# Nanobody mutations against a DUF1834 family protein from Hyphomicrobiales

Target sequence, possibly one domain of the protein: MSHNIIISDELFSRLQARAVPLVDTIESVITRILDGDTGDKIDSTPEGYRLFDPASPPNLGHTSVLSATVDGQLLKSADTFWNSIIVAMIRVLAARGMSAKDIDATLPSNSAVGQKSGNGYKFIKEAGVSIQGLDANNAWRTIFLLSTVANISVDVKFKWQNKEGAQMPGVIGAFIIPPEQRKVA

Starting nanobody (VHH), numbered sequentially like the target: EVQLVESGGGLVQAGGSLRLSCAASGFTFRFFGMGWYRQAPGKQRVVVASIVAPGFIRYSNSVKGRFTISRDNAKNTVYLQMNSLKPEDTAVYYCAKRSIKNPWSGAENADYWGQGTQVTVSS

Backbone model:
């Protein structure tokens, strides 16, 4: 069932200005505007971010990391990249006494014990392993899995760039995985 | 040393249920994938189900919807609940320790197996 509405010439012109000729209708423009104004966004703070389910992440293509805390430790501003979060988590595993062999076996992505160079590999001295760099989507899958398996808390804030192909251009998102609750011994 | 000890096998009529258990020791259980494999007489050992963590569970097509894999990290134990059993499910069932790198793959990715437990489903 469709409905007819009457709008002012001024409002119509504003809607038409947002239309791509021969592609959009006024209905498609209105739909796009309403879909961009989602009631499920978290708008309550000056930092305003949308909290996403870590197990069902959005497409992280064209995102950059704004801040990250791994196992309670805030990463330096120079280390605000998806792959740097993985490196920080691997350092946590090493600090907990895991061998390079066991760390390598725990990583879901391409890795090797010892120093390996080329093809995007980076050596993590503290852990004795090399890992291959990942795109944002595969990096988050790795982060989530390691967080779950090894009980490593993660708090990451990220932003979609204003680029074609970004799922939510300009939006700030978050993944927050708290530490597992302690049980009384 | 890695040890995997299966239990819960036996003889059951078609349509029945069994629950297999696997007690694991000799490694930090929660850091590794676990799986169930089976080997029917004269056949290759094949993967049935695997689990790494919540949300990281896979089943072979032949058991999907009938079998449920689970794990208890506090007890270092992995389980296989087998419902609606069929005669073609008759096999030796092996518990396996797997690396997290490949939570769903063929049998050659398992690092260690237990001794196996026989499951026989009569028609």
């Amino acid at each position: 069932m469709s409905h007819n509405i009457i709008i002012s010439d001024e409002l119509f012109s504003r809607l038409q200005a947002r239309a791509v000729p021969l592609v959009d209708t006024i209905e498609s423009v209105i739909t796009r505007i309403l879909d961009g104004d989602t009631g499920d966004k978290i708008d309550s703070t000056p930092e305003g971010y949308r909290l996403f389910d870590p197990a069902s992440p959005p497409n992280l293509g064209h995102t950059s990391v704004l801040s990250a805390t791994v196992d309670g430790q805030l990463l330096k501003s120079a280390d605000t990249f998806w792959n740097s979060i993985i490196v920080a988590m691997i350092r946590v595993l090493a600090a907990r006494g895991m061998s390079a062999k066991d760390i390598d076996a725990t990583l879901p992505s391409n890795s090797a014990v010892g120093q390996k160079s080329g093809n995007g590999y980076k050596f993590i001295k503290e852990a004795g392993v090399s890992i291959q760099g990942l795109d944002a989507n595969n990096a988050w899958r790795t982060i989530f899995l390691l967080s779950t398996v090894a009980n490593i808390s993660v708090d990451v804030k990220f932003k979609w760039q204003n680029k074609e192909g970004a799922q939510m251009p300009g939006v700030i998102g978050a993944f927050i995985i708290p530490p597992e609750q302690r049980k009384v011994a | 040393e890695v040890q995997l000890v299966e239990s819960g096998g036996g003889l059951v009529q078609a349509g029945g249920s069994l629950r297999l258990s696997c007690a694991a020791s000799g490694f930090t259980f929660r850091f590794f994938g676990m799986g169930w494999y089976r080997q029917a007489p004269g056949k290759q050992r094949v993967v049935v189900a695997s689990i790494v963590a919540p949300g990281f569970i896979r089943y072979s097509n032949s058991v999907k919807g009938r079998f449920t894999i689970s794990r208890d990290n506090a007890k270092n134990t992995v389980y296989l609940q087998m419902n609606s059993l069929k005669p073609e499910d008759t096999a030796v069932y092996y518990c396996a320790k797997r690396s997290i790198k490949n939570p769903w793959s063929g049998a050659e990715n398992a690092d260690y197996w237990g001794q196996g437990t026989q499951v026989t489903v009569s028609s």

All structures and effects here come from computational predictions of the binding interface, not from measurements.

## A53S+K101A+P103F

Should A53S+K101A+P103F be adopted, the target is predicted to be held more weakly. The mutations add a hydroxyl in CDR2 and replace a charge and a rigid proline in CDR3. Neither this candidate nor the start docks convincingly, so contacts cannot explain the difference.

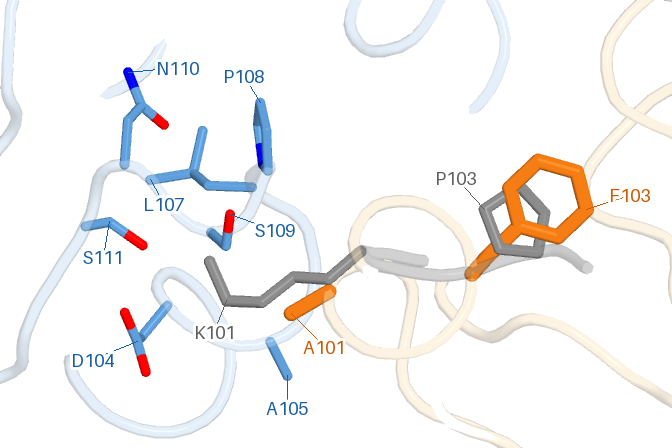
Binder mutations K101A and P103F near target D104, L107 and P108, with old side chains gray, new ones orange and target residues blue. These views use one predicted model apiece and draw its polar contacts as dashes; the discussion ignores those that don't recur across predictions.

## F31Y+I100V+K101R

With F31Y+I100V+K101R installed, the nanobody is expected to be an inferior binder to the start. These are conservative changes: an added hydroxyl in CDR1, and a shorter hydrophobic side chain and a different positive group in CDR3. The binding mode remains uncertain.

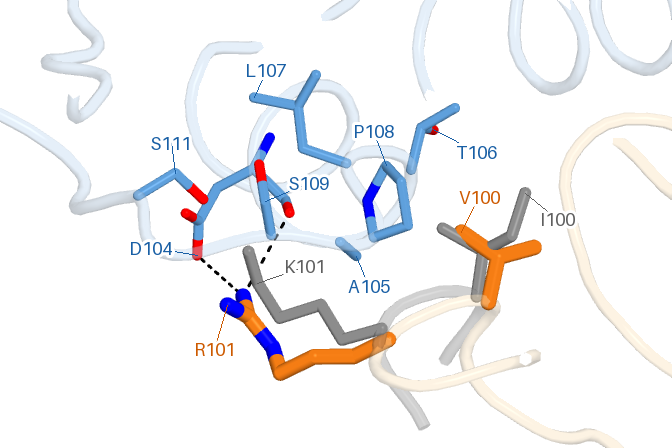
Binder mutations K101R and I100V near target D104, T106 and L107.

## F31H+P54S

For F31H+P54S, the predicted change in binding is a decrease. CDR1 receives a smaller, more polar ring and CDR2 loses a proline, but there is still no reliable interface to interpret.

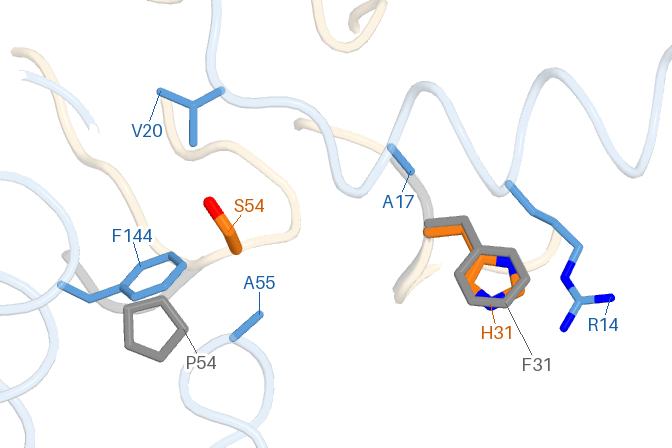
Binder mutations F31H and P54S with target R14, V20 and F144.

## K101A+W104L

Once K101A+W104L is made, the modelled interaction with the target is undermined. CDR3 gives up a positive charge and a large aromatic ring, and its placement stays unresolved. The start remains the running best.

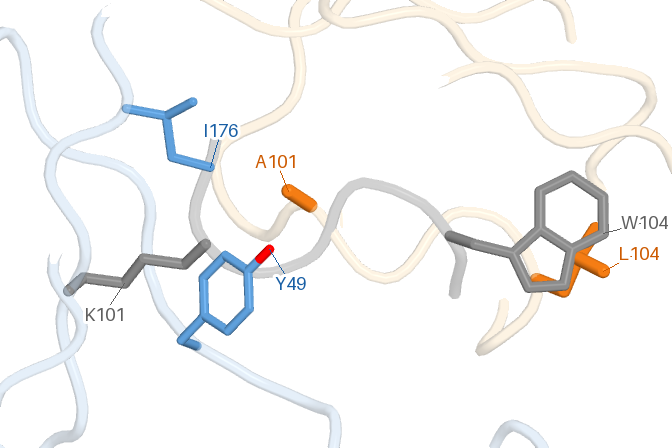
Binder mutations K101A and W104L with target Y49 and I176.

## F31Y+F56Y+I100H

Under the F31Y+F56Y+I100H variant, interaction with the target is predicted to be strongly favoured. The nanobody now takes a well-defined position, with a mutated residue from each CDR in contact. Binder Y31 lies against target M98 and A150, and binder Y56 against target V20, F144 and T148. Binder H100 meets target L22, T106 and V149 and hydrogen bonds to the T106 backbone.

Histidine can both pack and hydrogen bond through its side chain, whereas isoleucine can only pack. That may contribute, but this comparison cannot divide the credit among the three mutations. All are carried forward in the new running best.

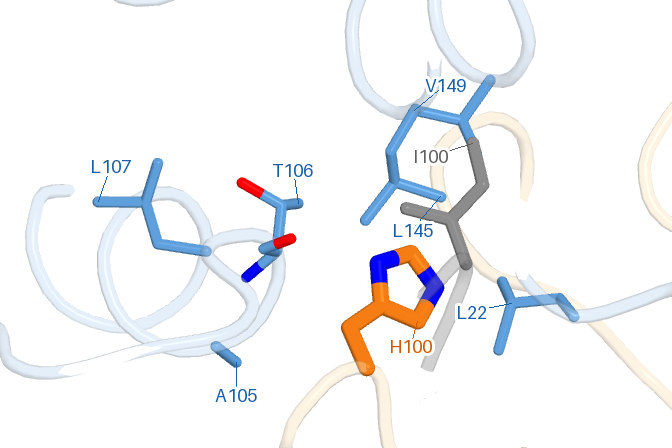
Binder mutation I100H with target L22, T106 and V149.

## R98G

Should R98G be adopted, the target is expected to be held far more weakly. In the running best, R98 of CDR3 rests against target L22 and hydrogen bonds to its backbone. Glycine has no side chain to do either and may also loosen the loop, which could explain why the docking becomes uncertain. R98 is retained.

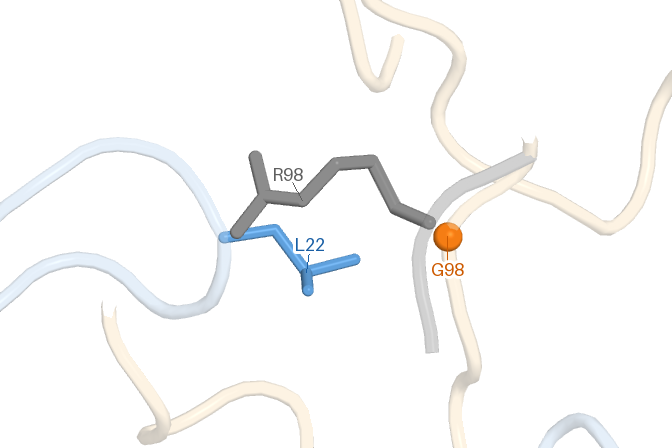
Binder mutation R98G beside target L22.

## H100F

With H100F installed, the nanobody is predicted to be a much poorer binder, and it loses its defined position. Phenylalanine offers a ring for target L22, T106 and V149, but cannot reproduce histidine's hydrogen bond to the T106 backbone. The site seems to need polarity or a compact ring, and H100 stays.

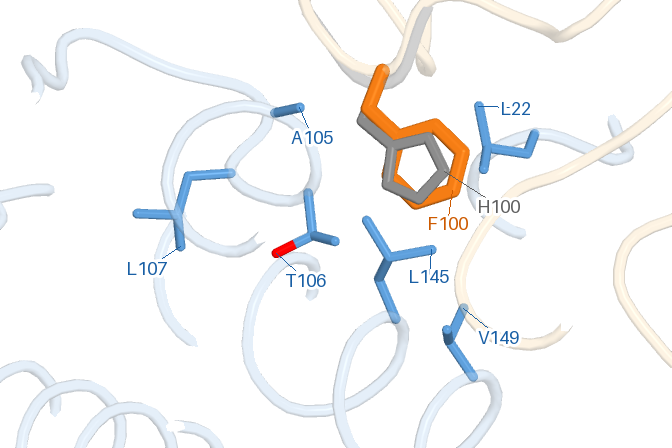
Binder mutation H100F among target L22, T106, L145 and V149.

## Y31T

For Y31T, the computed change in binding is a large decrease. Binder Y31 covers target M98 and A150, and the short, branched threonine probably cannot reach across that hydrophobic patch. The candidate has no dependable binding mode and is set aside.

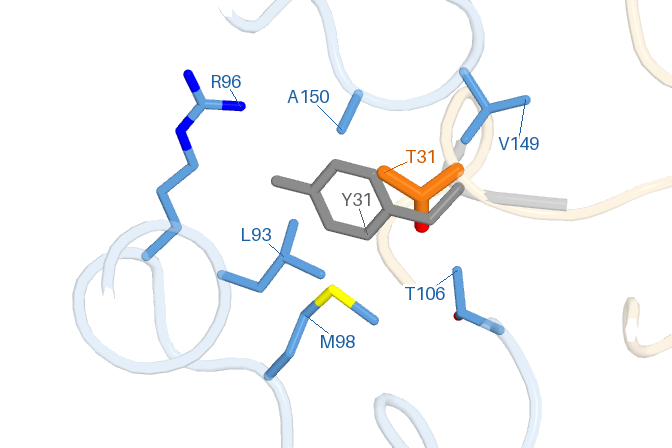
Binder mutation Y31T near target R96, M98 and A150.

## Y56F

Once Y56F is made, the predicted interaction is severely undermined. This restores the starting residue in CDR2, removing only the hydroxyl from a ring that lies on target V20, F144 and T148, yet the complex is no longer reliably modelled. The hydroxyl appears to matter, but it has no modelled hydrogen bond to the target, so the contacts do not say why. The running best is unchanged.

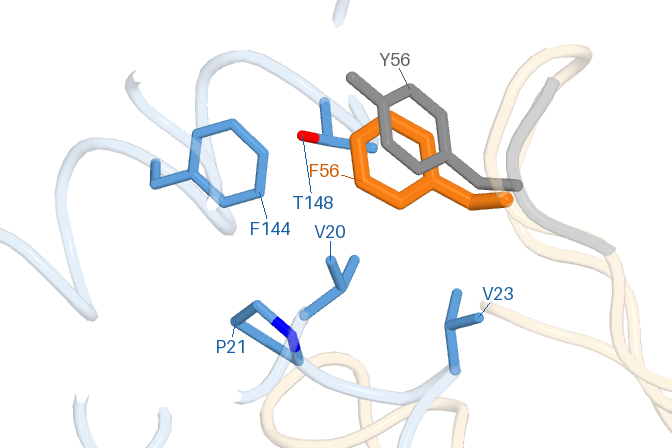
Binder mutation Y56F near target V20, F144 and T148.

## P103W

Under the P103W variant, modelled interaction with the target is greatly favoured. The CDR3 proline contacts target P21, L22 and P108 and shares a backbone hydrogen bond with L22. Tryptophan only grazes P108, so its own contacts do not account for the gain.

The nanobody also shifts on the target. Binder R30 gains hydrogen bonds to the backbone of target T148 and V149 and a salt bridge with target E180. Meanwhile, binder T28 loses its hydrogen bonds to target D102, and binder F32 leaves target T106. The benefit plausibly comes from this rearrangement, since arginine suits both an acidic partner and the exposed carbonyls at a helix end. P103W joins the running best.

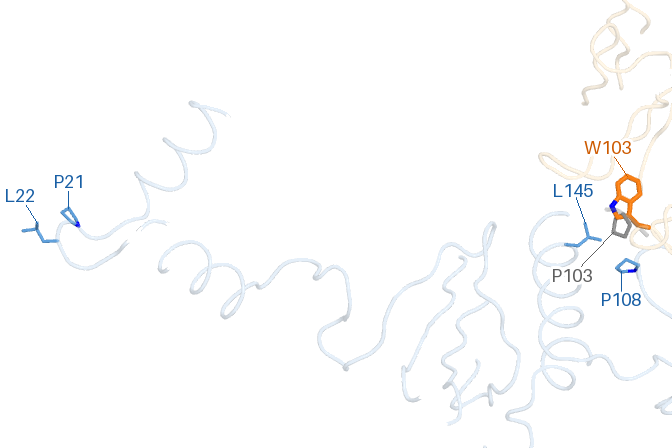
Binder mutation P103W with target P21, L22 and P108.

## Y31N+S99A

Should Y31N+S99A be adopted, the predicted hold on the target is far weaker, with no settled binding mode. In the shifted complex, binder Y31 hydrogen bonds to target R96 while still covering M98 and A150, and binder S99 touches target A105. Losing the tyrosine ring is a plausible cause, given Y31T, but S99A is not tested alone. Neither mutation is kept.

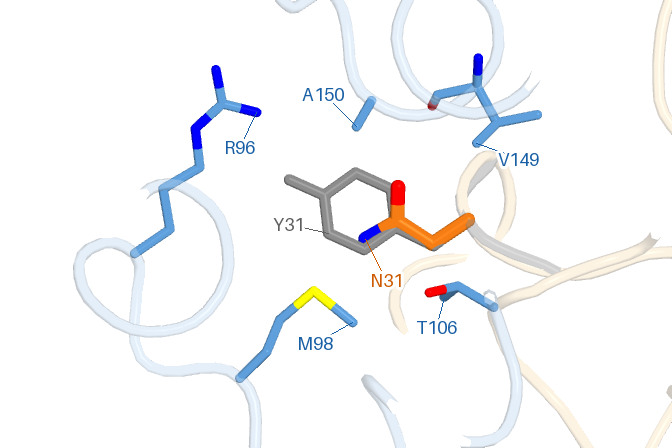
Binder mutation Y31N near target R96, M98 and A150.

## H100W

With H100W installed, the nanobody is expected to be a far inferior binder. H100 now sits among target T106, P108, L145 and V149, pairing its backbone with that of target A105 and hydrogen bonding to the T106 backbone. Tryptophan can also donate a hydrogen bond, but the candidate cannot be placed reliably, suggesting that ring size and donor geometry matter. H100 is retained.

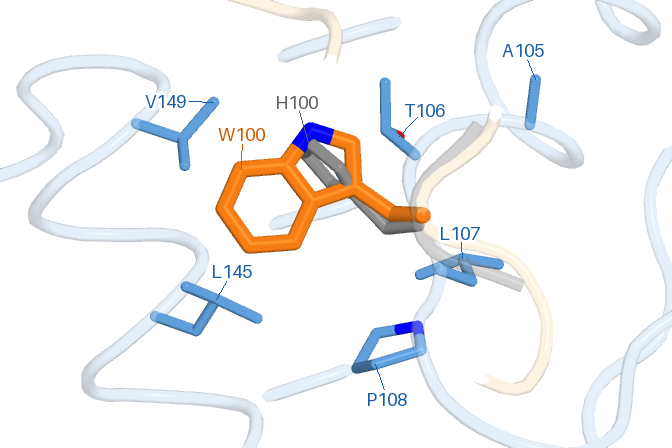
Binder mutation H100W among target A105, T106, P108 and L145.

## Y56M+S99F

For Y56M+S99F, the predicted change in binding is an increase. Binder M56 keeps the tyrosine's contacts with target F144 and L145 and adds T148, perhaps because a flexible chain follows the helix surface more closely. Binder F99 meets target A105, as serine does, but with a larger nonpolar side chain.

Elsewhere, binder F32 returns to target T106, binder K101 pairs backbones with target L107, and binder W104 hydrogen bonds to the backbone of target R141. Binder H100 loses touch with target V149, and binder K101 gives up its packing and salt bridge with target D104. The two mutations' contributions are not separated, and both enter the running best.

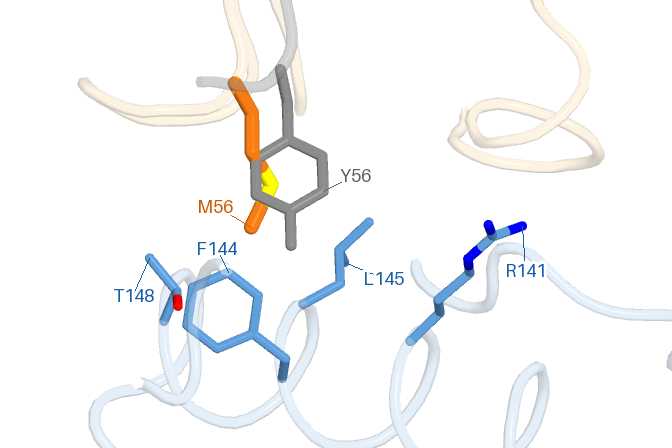
Binder mutation Y56M against target F144, L145 and T148.

## R30G+K101L

Once R30G+K101L is made, the computed interaction is sharply weakened and the docking becomes unreliable. Glycine removes the side chain linking binder R30 to target T148, V149 and E180. Leucine could in principle keep binder K101's backbone pairing with target L107, but not its side-chain hydrogen bond to the backbone of target S111. Either loss may be responsible, and neither mutation is kept.

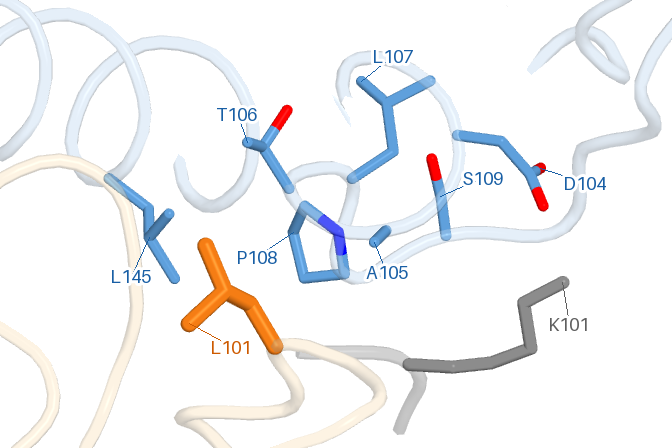
Binder mutation K101L near target D104, L107 and S109.

## M56F

Under the M56F variant, interaction with the target is predicted to be strongly disfavoured. Phenylalanine still touches target F144 and L145 but misses T148. Binder F32 loses target A105 and T106, and binder H100 loses target P108. In exchange, binder A53 reaches target T148, binder H100 regains target V149, and binder K101 restores its salt bridge with target D104. The rigid ring may seat the loops less well overall, and M56 stays.

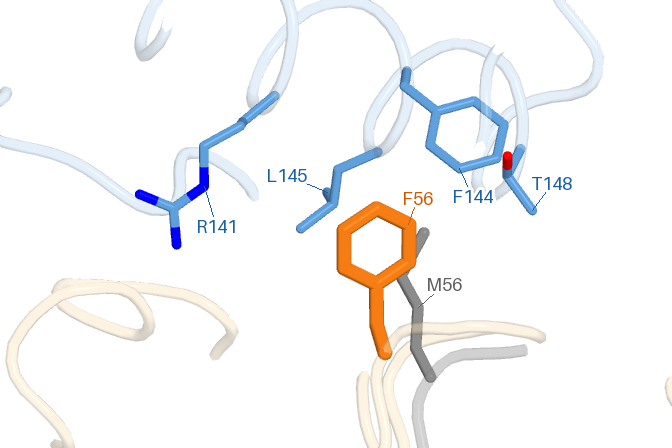
Binder mutation M56F against target F144, L145 and T148.

## What this target wants from a binder

The best design overall is the Y56M+S99F candidate, which carries F31Y+F56M+S99F+I100H+P103W relative to the start and is predicted to bind far better.

Final sequence: EVQLVESGGGLVQAGGSLRLSCAASGFTFRYFGMGWYRQAPGKQRVVVASIVAPGMIRYSNSVKGRFTISRDNAKNTVYLQMNSLKPEDTAVYYCAKRFHKNWWSGAENADYWGQGTQVTVSS

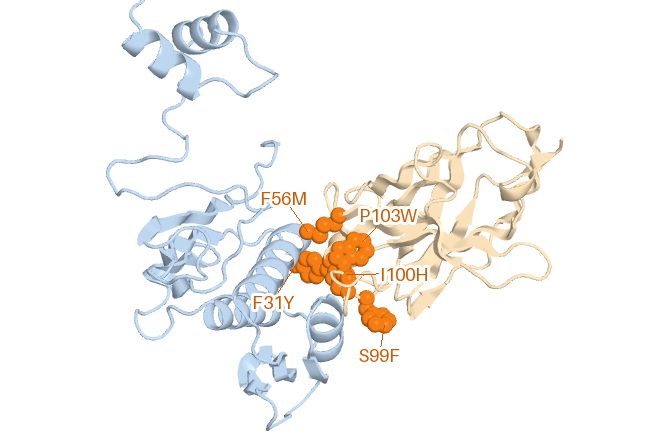
The whole final complex, with the target pale blue, the binder pale orange and side chains that differ from the start as orange spheres.

In CDR1, the predictions favour a long, positive side chain at binder position 30, reaching target E180 and the backbone of T148 and V149. They favour tyrosine at 31, which combines packing on target M98, V149 and A150 with a hydrogen bond to R96. Binder F32 adds a ring against target D102, A105 and T106. In CDR2, flexible, hydrophobic M56 suits the target helix bearing F144, L145 and T148, with binder V52 alongside.

In CDR3, the favoured arrangement pairs the backbone of binder H100, K101 and N102 with target A105, L107 and P108. Position 100 prefers histidine's compact polar ring, which bonds to the backbone of target T106. Binder F99 packs on target A105, and binder W104 on target P108, R141 and L145, while tryptophan at 103 seems to help indirectly.

The predictions argue against short side chains at binder position 31, phenylalanine at 56, larger rings at 100, and removing the charged side chains at 30 and 101 together. Glycine at 98 is also disfavoured, although it is tested only before the nanobody shifts.